Scientist: How does an antibody grip a mostly helical surface where greasy side chains sit among hydroxyls and amides? It has to cover the former without stranding the latter. The target is a growth inhibitor from the Bacteroidota/Chlorobiota group.

Target sequence: MTNYKFGDVVLVAFPFTNLTKAKKRPALVLLDSKDDDIITCRITSQICNSKYDITISNWTHCGLLSPSWIRLHKIATIQKNKIDKTLGNLTVTDLIFVKQTINKLIIE

Starting antibody Fv: VH: EVQLQQSGPELVKPGASVKMSCKASGYTNPYYLMHWVKQKPGQGLEWIGYINIKFDTTKYNEKFKGKATLTSDKSSSTAYMELSSLTSEDSAVYYCARQWDDIYWGQGTLVTVSA VL: DIVMTQSPATLSVTPGDRVSLSCRASQSIGSYLHWYRQKSHESPRLLIKYASQSVSGIPSRFSGSGSGSDFTLSINSVEPEDVGVYYCQNDYSYPWTFGSGTKLEIK

Predicted structure:
């Protein structure tokens, strides 16, 4: 059983596309509770500017192919068998902004 | 291009405090950390801490807790560091360094503590 | 704290030489390592980020390699302007820690 950690960037098959094709998207791992599931939030290459969106500083370090954003309010529990592969990790700087934005989101 | 302008050199007496500044200009996004680094003459580099300008939050090297205080003024894009209870061991060049994607360094502020 | 060990302490070279500078971390830091050059009376300048990534405005003769705990900065043809002290830096965890430096001299 593969374990993931906070800050991992993974490629996930999302079933909300039509039945004839699955769409794979990057996601940020927020938590692996060591069961069959992980908690993630969405990563997109579409420009986003809400107070819950974070610009990824070094998307190449994360294994991403283009400038990308983390959508912290787009949280989902994903089964581990939906994870295609690990793409990379966020930088320490990006992790600081993720943590501090989550704090603002939950607390105020 | 990002530029960091630090305040000028300080000559101070033991036991005093000094507050120095680091102003960011040029192309700057709101998602960066301002780090502070000490370098004694002819010696290596020692990290003091950072301030997150956006959230006004700090992290300190344990060695500098109680010695250094990091603050910022978001409206002027300026970070500050205050050093208290100065001794000769505090004589050094102090750099600010802005980190987001790349890391850009200021020119340094020389602090000389002299009896 | 993660200890960064650099070698050699001093390196004397002739312009045009290919040189390699070594940095070892006391534990695995993945690729969270940066290289700097500090010229006399100047601030450090970032040369290589995240072990091997290029930095805008830095000559292509500078390259980095390694991951985990062993890292190398290479200069494929040293120029006189490359005189200075080279530092590696841990960015895996806080505190930031720096090596003691490698002094590059031109003879």

Colleague: Every structure and binding change here is computed by a model judging predicted interfaces, and none is measured. HC and LC mark the antibody's heavy and light chains, each numbered sequentially, and unmarked residues are the target's. Each mutant is compared with the incumbent, the best design so far.

Scientist: Take LC Tyr32 to Glu. This CDR-L1 tyrosine lies against His61, Thr91 and Val92 and hydrogen-bonds to the Leu90 backbone.

Colleague: That is predicted to be very damaging. The mutant has no reliable pose, though losing the ring's coverage is a possible cause.

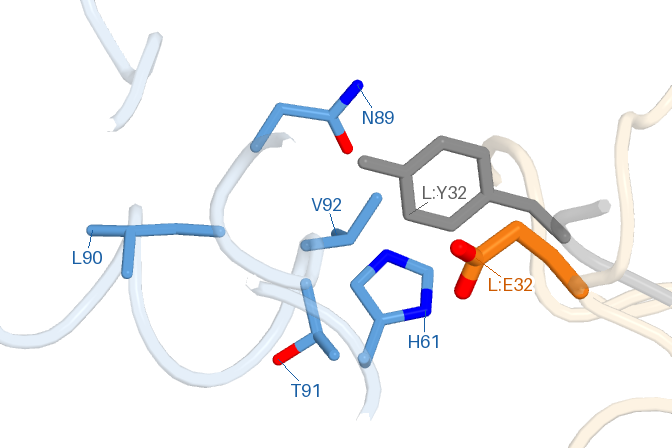
LC Tyr32 to Glu near His61 and Asn89 to Val92, with the old side chain gray, the new one orange and target residues blue. Throughout, dashed lines are the polar contacts of just the one model drawn; some don't hold up in repeat predictions, and the text doesn't count them.

Scientist: What about LC Tyr32 to Phe with HC Leu33 to Glu? The leucine, in CDR-H1, touches Thr93, Ile96 and Phe97.

Colleague: A large predicted loss, with the placement uncertain. Burying a carboxylate against hydrophobic residues could be costly, but Phe also lacks tyrosine's hydroxyl, so either substitution may be responsible.

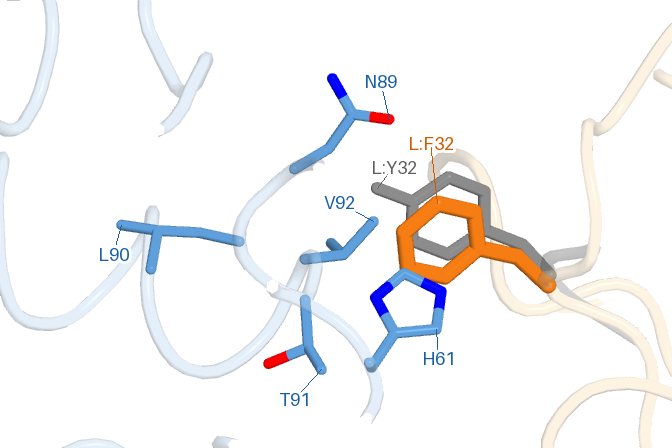
LC Tyr32 to Phe, overlaid on the incumbent's pose, near His61, Leu90 and Val92.

Scientist: HC Thr57, in CDR-H2, hydrogen-bonds to Gln100. Suppose it becomes Leu?

Colleague: Expect a much weaker binder. No dependable pose emerges. Leucine adds bulk and removes a hydroxyl, and we cannot tell which matters.

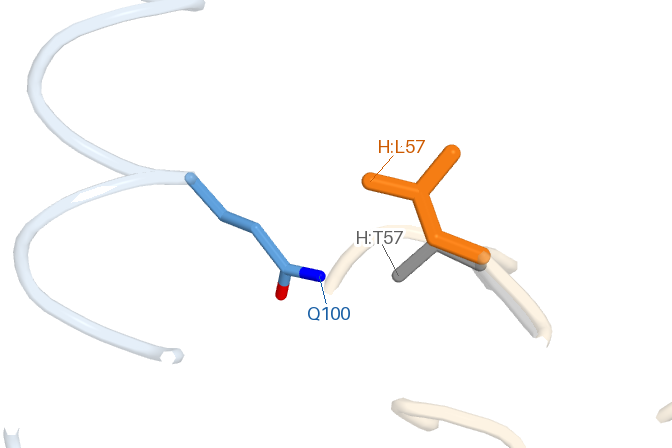
HC Thr57 to Leu beside Gln100.

Scientist: Consider HC Tyr31 to Asp with LC Tyr50 to Lys. The first, in CDR-H1, rests on Phe97, while the second, in CDR-L2, spans Asn58, His61 and Thr91.

Colleague: The pair is predicted to diminish binding sharply. HC Asp31 still meets Phe97, but LC Lys50 retains only Thr91. HC Phe55 also leaves Phe97, while the HC Trp100 backbone gains a hydrogen bond to Ser57. Thinner packing may explain it, though neither substitution is isolated.

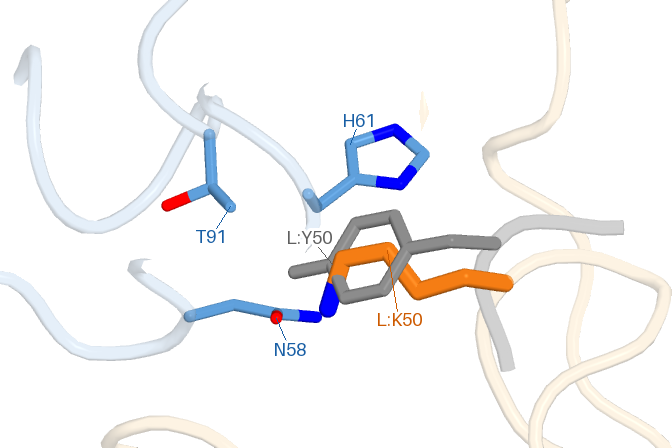
LC Tyr50 to Lys with Asn58, His61 and Thr91.

Scientist: And LC Tyr32 to His, putting another ring beside His61 and Val92?

Colleague: Another large predicted loss, without a trustworthy pose. A smaller, more polar ring apparently cannot stand in for tyrosine here.

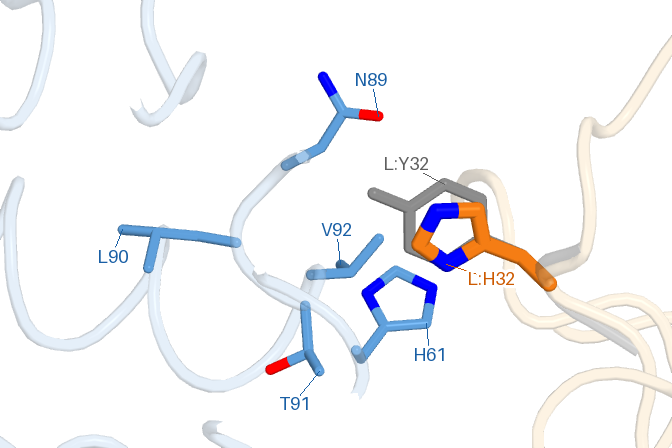
LC Tyr32 to His, superimposed on the incumbent's pose, near His61, Leu90 and Val92.

Scientist: HC Phe55, in CDR-H2, contacts Phe97, Gln100 and Lys104. How does Pro fare there?

Colleague: It is predicted to be severely damaging. The binding geometry is unresolved, but proline restricts the backbone and might distort the loop.

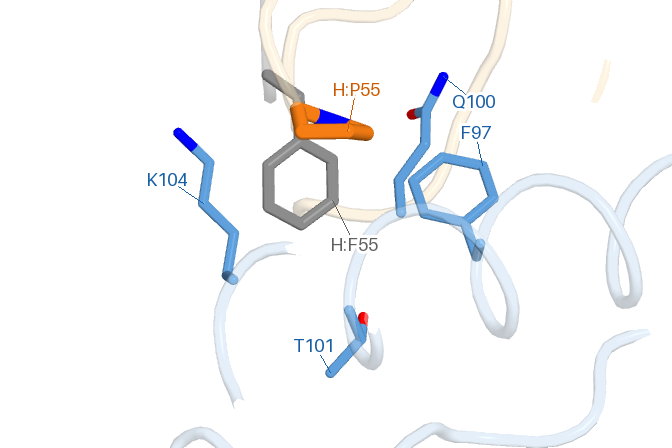
HC Phe55 to Pro, placed on the incumbent's pose, near Phe97, Gln100 and Lys104.

Scientist: What of HC Phe55 to Tyr together with HC Tyr50 to Lys? That CDR-H2 tyrosine covers Ile96.

Colleague: This mutant is expected to be a far weaker binder, and its pose is unreliable. A charge beside Ile96 could be unfavorable, but the added hydroxyl might also contribute.

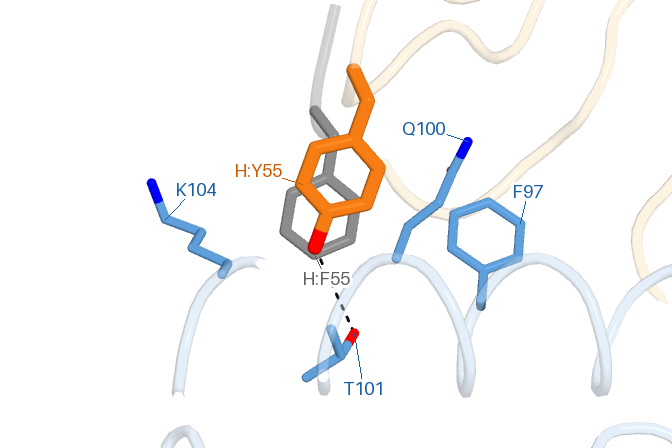
HC Phe55 to Tyr near Phe97, Gln100, Thr101 and Lys104.

Scientist: In CDR-H3, HC Asp101 sits against Ser57. What does Pro do?

Colleague: It gives a clear predicted loss, though a milder one. Proline only grazes Ser57, and it probably suits this polar loop poorly.

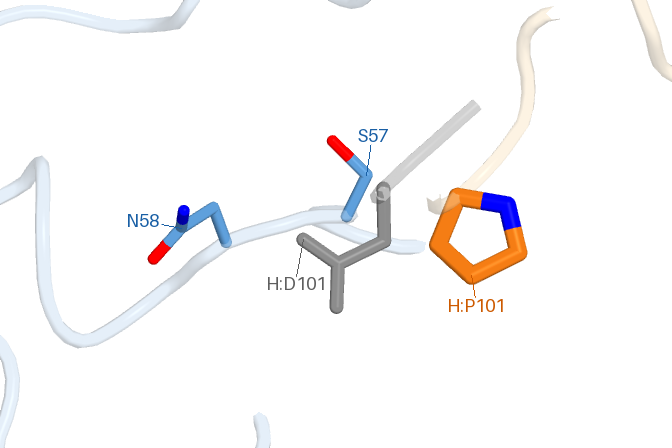
HC Asp101 to Pro beside Ser57 and Asn58.

Scientist: Would HC Phe55 to Leu preserve the packing against Phe97 and Gln100?

Colleague: It is predicted to diminish binding greatly. With no credible pose the cause is unclear, but being hydrophobic is evidently insufficient.

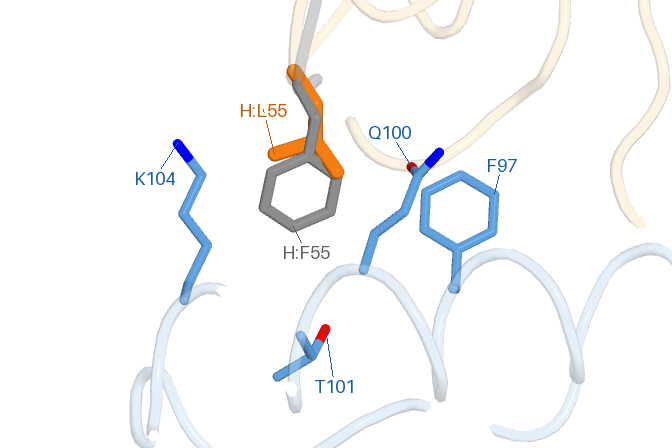
HC Phe55 to Leu, overlaid on the incumbent's pose, near Phe97, Gln100 and Lys104.

Scientist: How about LC Tyr32 to Arg, at the contact with His61, Thr91 and Val92?

Colleague: The predicted loss is large, and the complex cannot be placed with confidence. A long, flexible cation may fit poorly where the ring lies.

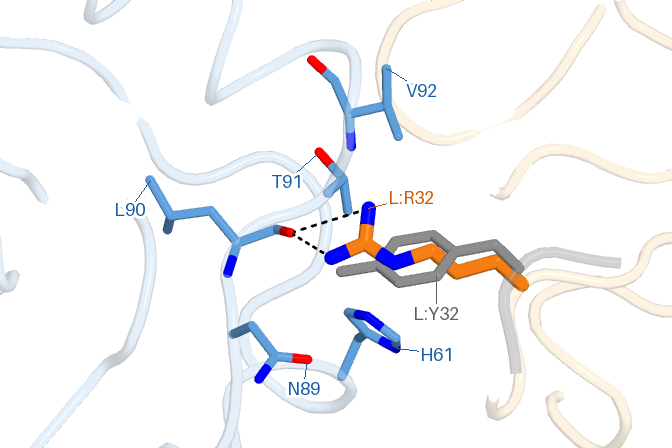
LC Tyr32 to Arg near His61, Asn89, Leu90, Thr91 and Val92.

Scientist: Take HC Trp100 to Tyr with HC Asp101 to Asn. Both CDR-H3 residues touch Ser57, and the tryptophan also reaches Thr55.

Colleague: Together they are predicted to be very damaging. Both still touch Ser57, and HC Asn101 hydrogen-bonds to its backbone, but the Thr55 contact disappears. The smaller ring or the lost charge may outweigh that new bond.

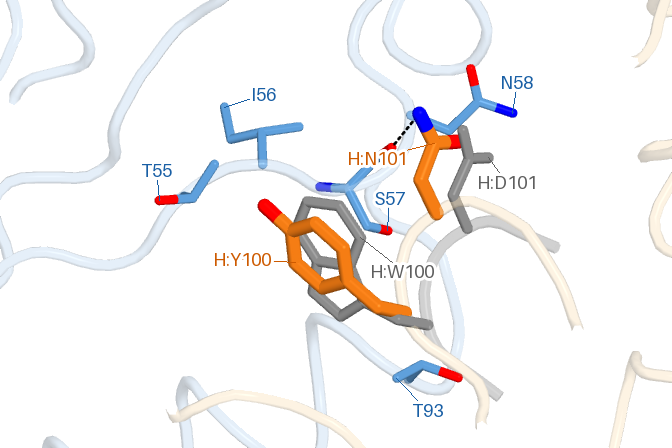
HC Trp100 to Tyr and HC Asp101 to Asn near Thr55, Ser57 and Asn58.

Scientist: And HC Phe55 to Ala, leaving just a methyl where the ring meets Phe97, Gln100 and Lys104?

Colleague: That is predicted to be tolerated, with essentially no change, so the incumbent stays. Alanine touches only Gln100. HC Asn52 loses Phe97, while the HC Trp100 backbone bonds to Ser57. The ring seems dispensable, and the contacts do not explain why Leu fares so much worse.

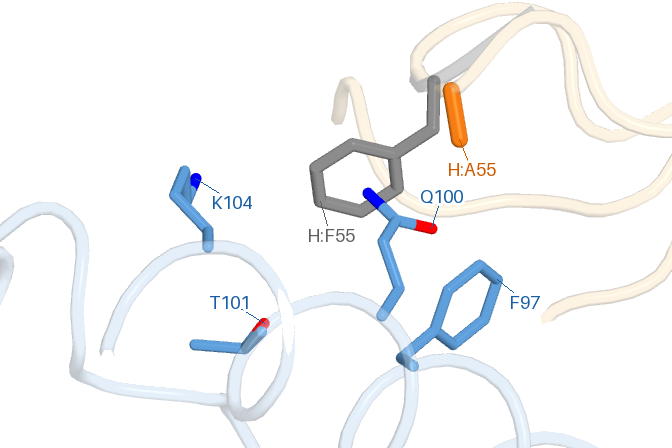
HC Phe55 to Ala near Phe97, Gln100, Thr101 and Lys104.

Scientist: HC Asn52, also in CDR-H2, leans on Phe97 and hydrogen-bonds to Gln100. What happens with Ser?

Colleague: Serine is predicted to boost binding, and this mutant becomes the incumbent. It hardly reaches Phe97, and both it and HC Thr57 go without their Gln100 bonds, while LC Gln53 gains contact with Thr60. A smaller residue may let the antibody settle differently, but the contacts alone do not explain the gain.

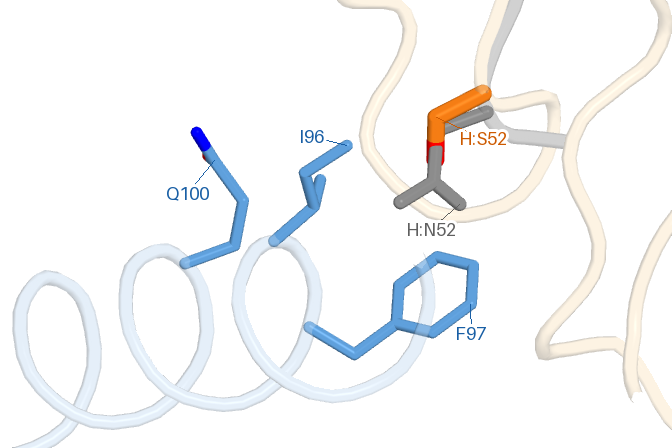
HC Asn52 to Ser with Ile96, Phe97 and Gln100.

Scientist: With HC Ser52 carried forward, what about LC Tyr50 to Arg, over Asn58, His61 and Thr91?

Colleague: We would expect a much weaker binder. No convincing pose appears. Like lysine, arginine may be a poor replacement for a broad, neutral ring.

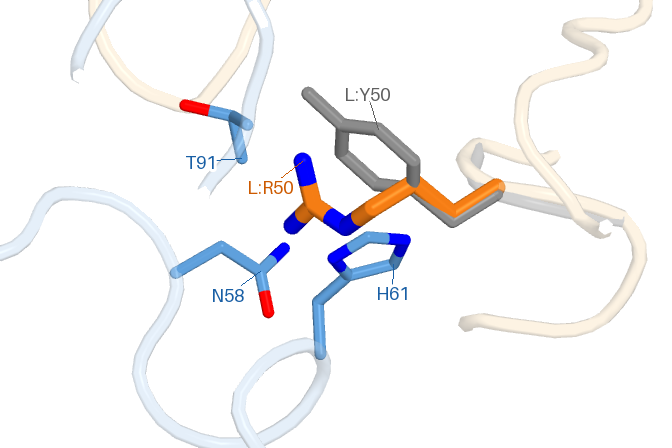
LC Tyr50 to Arg, laid onto the incumbent's pose, near Asn58, His61 and Thr91.

Scientist: HC Tyr32, in CDR-H1, only brushes Phe97. Suppose it becomes Phe?

Colleague: The prediction is essentially unchanged, so the substitution is not kept. Phenylalanine remains peripheral, suggesting that the hydroxyl contributes little. The bond from HC Thr57 to Gln100 returns without evident benefit.

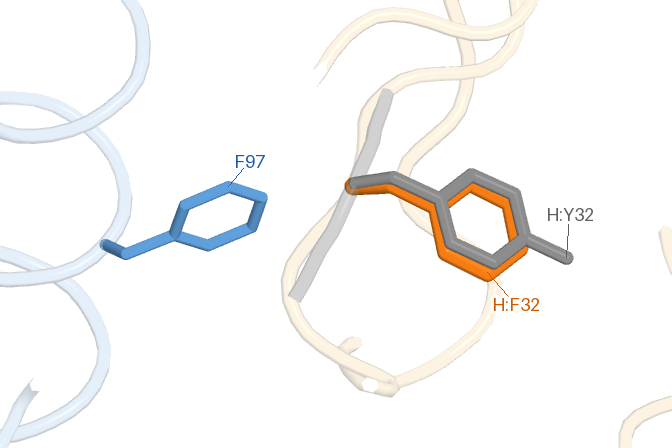
HC Tyr32 to Phe beside Phe97.

Scientist: What if LC Tyr50 becomes Val, an uncharged residue facing Asn58, His61 and Thr91?

Colleague: That brings a large predicted loss and an uncertain pose. Valine is probably too short to span those residues, so avoiding charge is not enough.

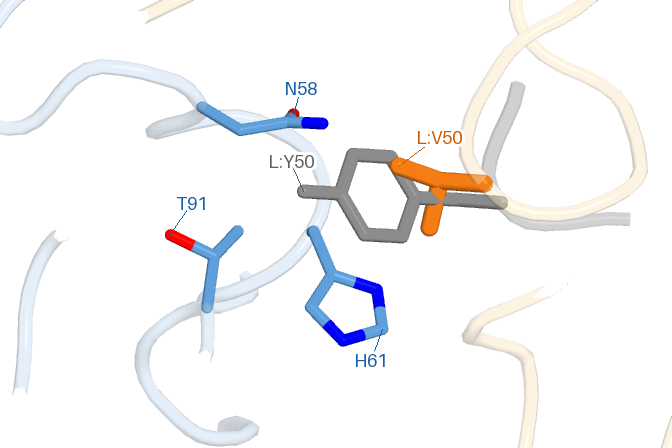
LC Tyr50 to Val with Asn58, His61 and Thr91.

Scientist: Consider HC Tyr50 to Phe, against Ile96, with LC Tyr50 to Glu, against Asn58, His61 and Thr91.

Colleague: The combination is predicted to be highly damaging, with no reliable geometry. That fits a need for the LC ring, although the missing HC hydroxyl could matter too.

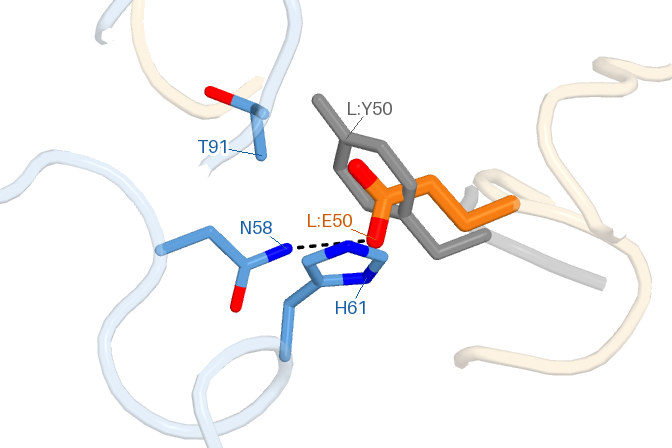
LC Tyr50 to Glu with Asn58, His61 and Thr91.

Scientist: What about HC Tyr31 to Asn with LC Tyr32 to Glu? The former rests on Phe97, and the latter contacts His61, Thr91, Val92 and the Leu90 backbone.

Colleague: This pair is predicted to be advantageous and becomes the incumbent. HC Asn31 still touches Phe97, while LC Glu32 trades the ring's contacts for hydrogen bonds to His61 and Asn89. Yet the same glutamate alone is a large predicted loss in the starting design. HC Asn31, HC Ser52 or both may help it reach those partners, so neither new substitution earns the credit alone.

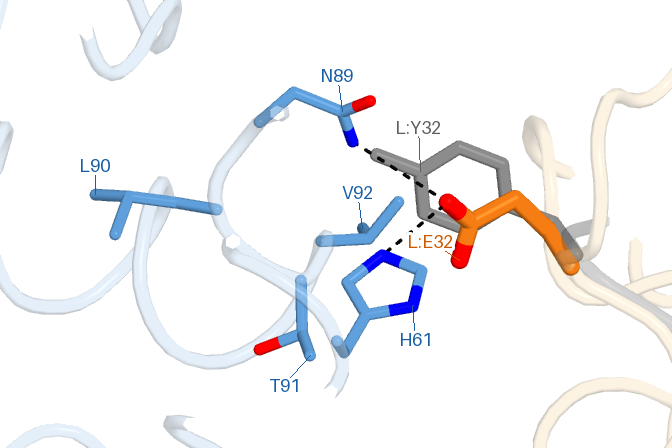
LC Tyr32 to Glu near His61, Asn89, Leu90, Thr91 and Val92.

Scientist: Which design comes out best overall?

Colleague: The one combining HC Tyr31 to Asn, HC Asn52 to Ser and LC Tyr32 to Glu. It is expected to be a stronger binder than the start, and its modelled interface is moderately confident.

Final sequence: VH: EVQLQQSGPELVKPGASVKMSCKASGYTNPNYLMHWVKQKPGQGLEWIGYISIKFDTTKYNEKFKGKATLTSDKSSSTAYMELSSLTSEDSAVYYCARQWDDIYWGQGTLVTVSA VL: DIVMTQSPATLSVTPGDRVSLSCRASQSIGSELHWYRQKSHESPRLLIKYASQSVSGIPSRFSGSGSGSDFTLSINSVEPEDVGVYYCQNDYSYPWTFGSGTKLEIK

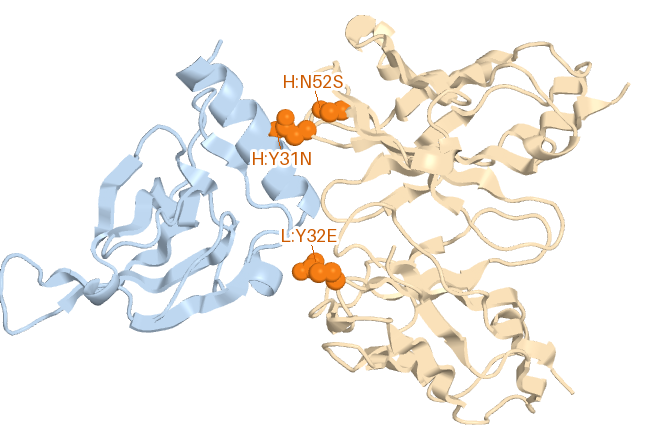
The whole final complex, with the target pale blue, the antibody pale orange and side chains that differ from the start as orange spheres.

Scientist: So what does this target want from a binder?

Colleague: The predictions favor hydrophobic cover over Val92, Ile96 and Phe97, supplied by HC Leu33, HC Tyr50 and LC Tyr94. They favor broad rings at LC Tyr50, across Asn58, His61 and Thr91, and at HC Trp100, against Thr55 and Ser57. Polar partners complete the modelled interface: HC Gln99 for Thr93, HC Thr57 for Gln100, and HC Asp101 and LC Gln53 for Asn58. Small serine suits HC position 52, and HC position 55 accepts Phe or Ala. LC position 32 favors Tyr in the starting design, with Glu favored only alongside HC Asn31 and HC Ser52.

The predictions argue against proline at HC positions 55 and 101, leucine at HC positions 55 and 57, and replacing the LC Tyr50 ring with a short or charged side chain. Charge beside Ile96 also looks unfavorable, though that evidence comes only from paired substitutions.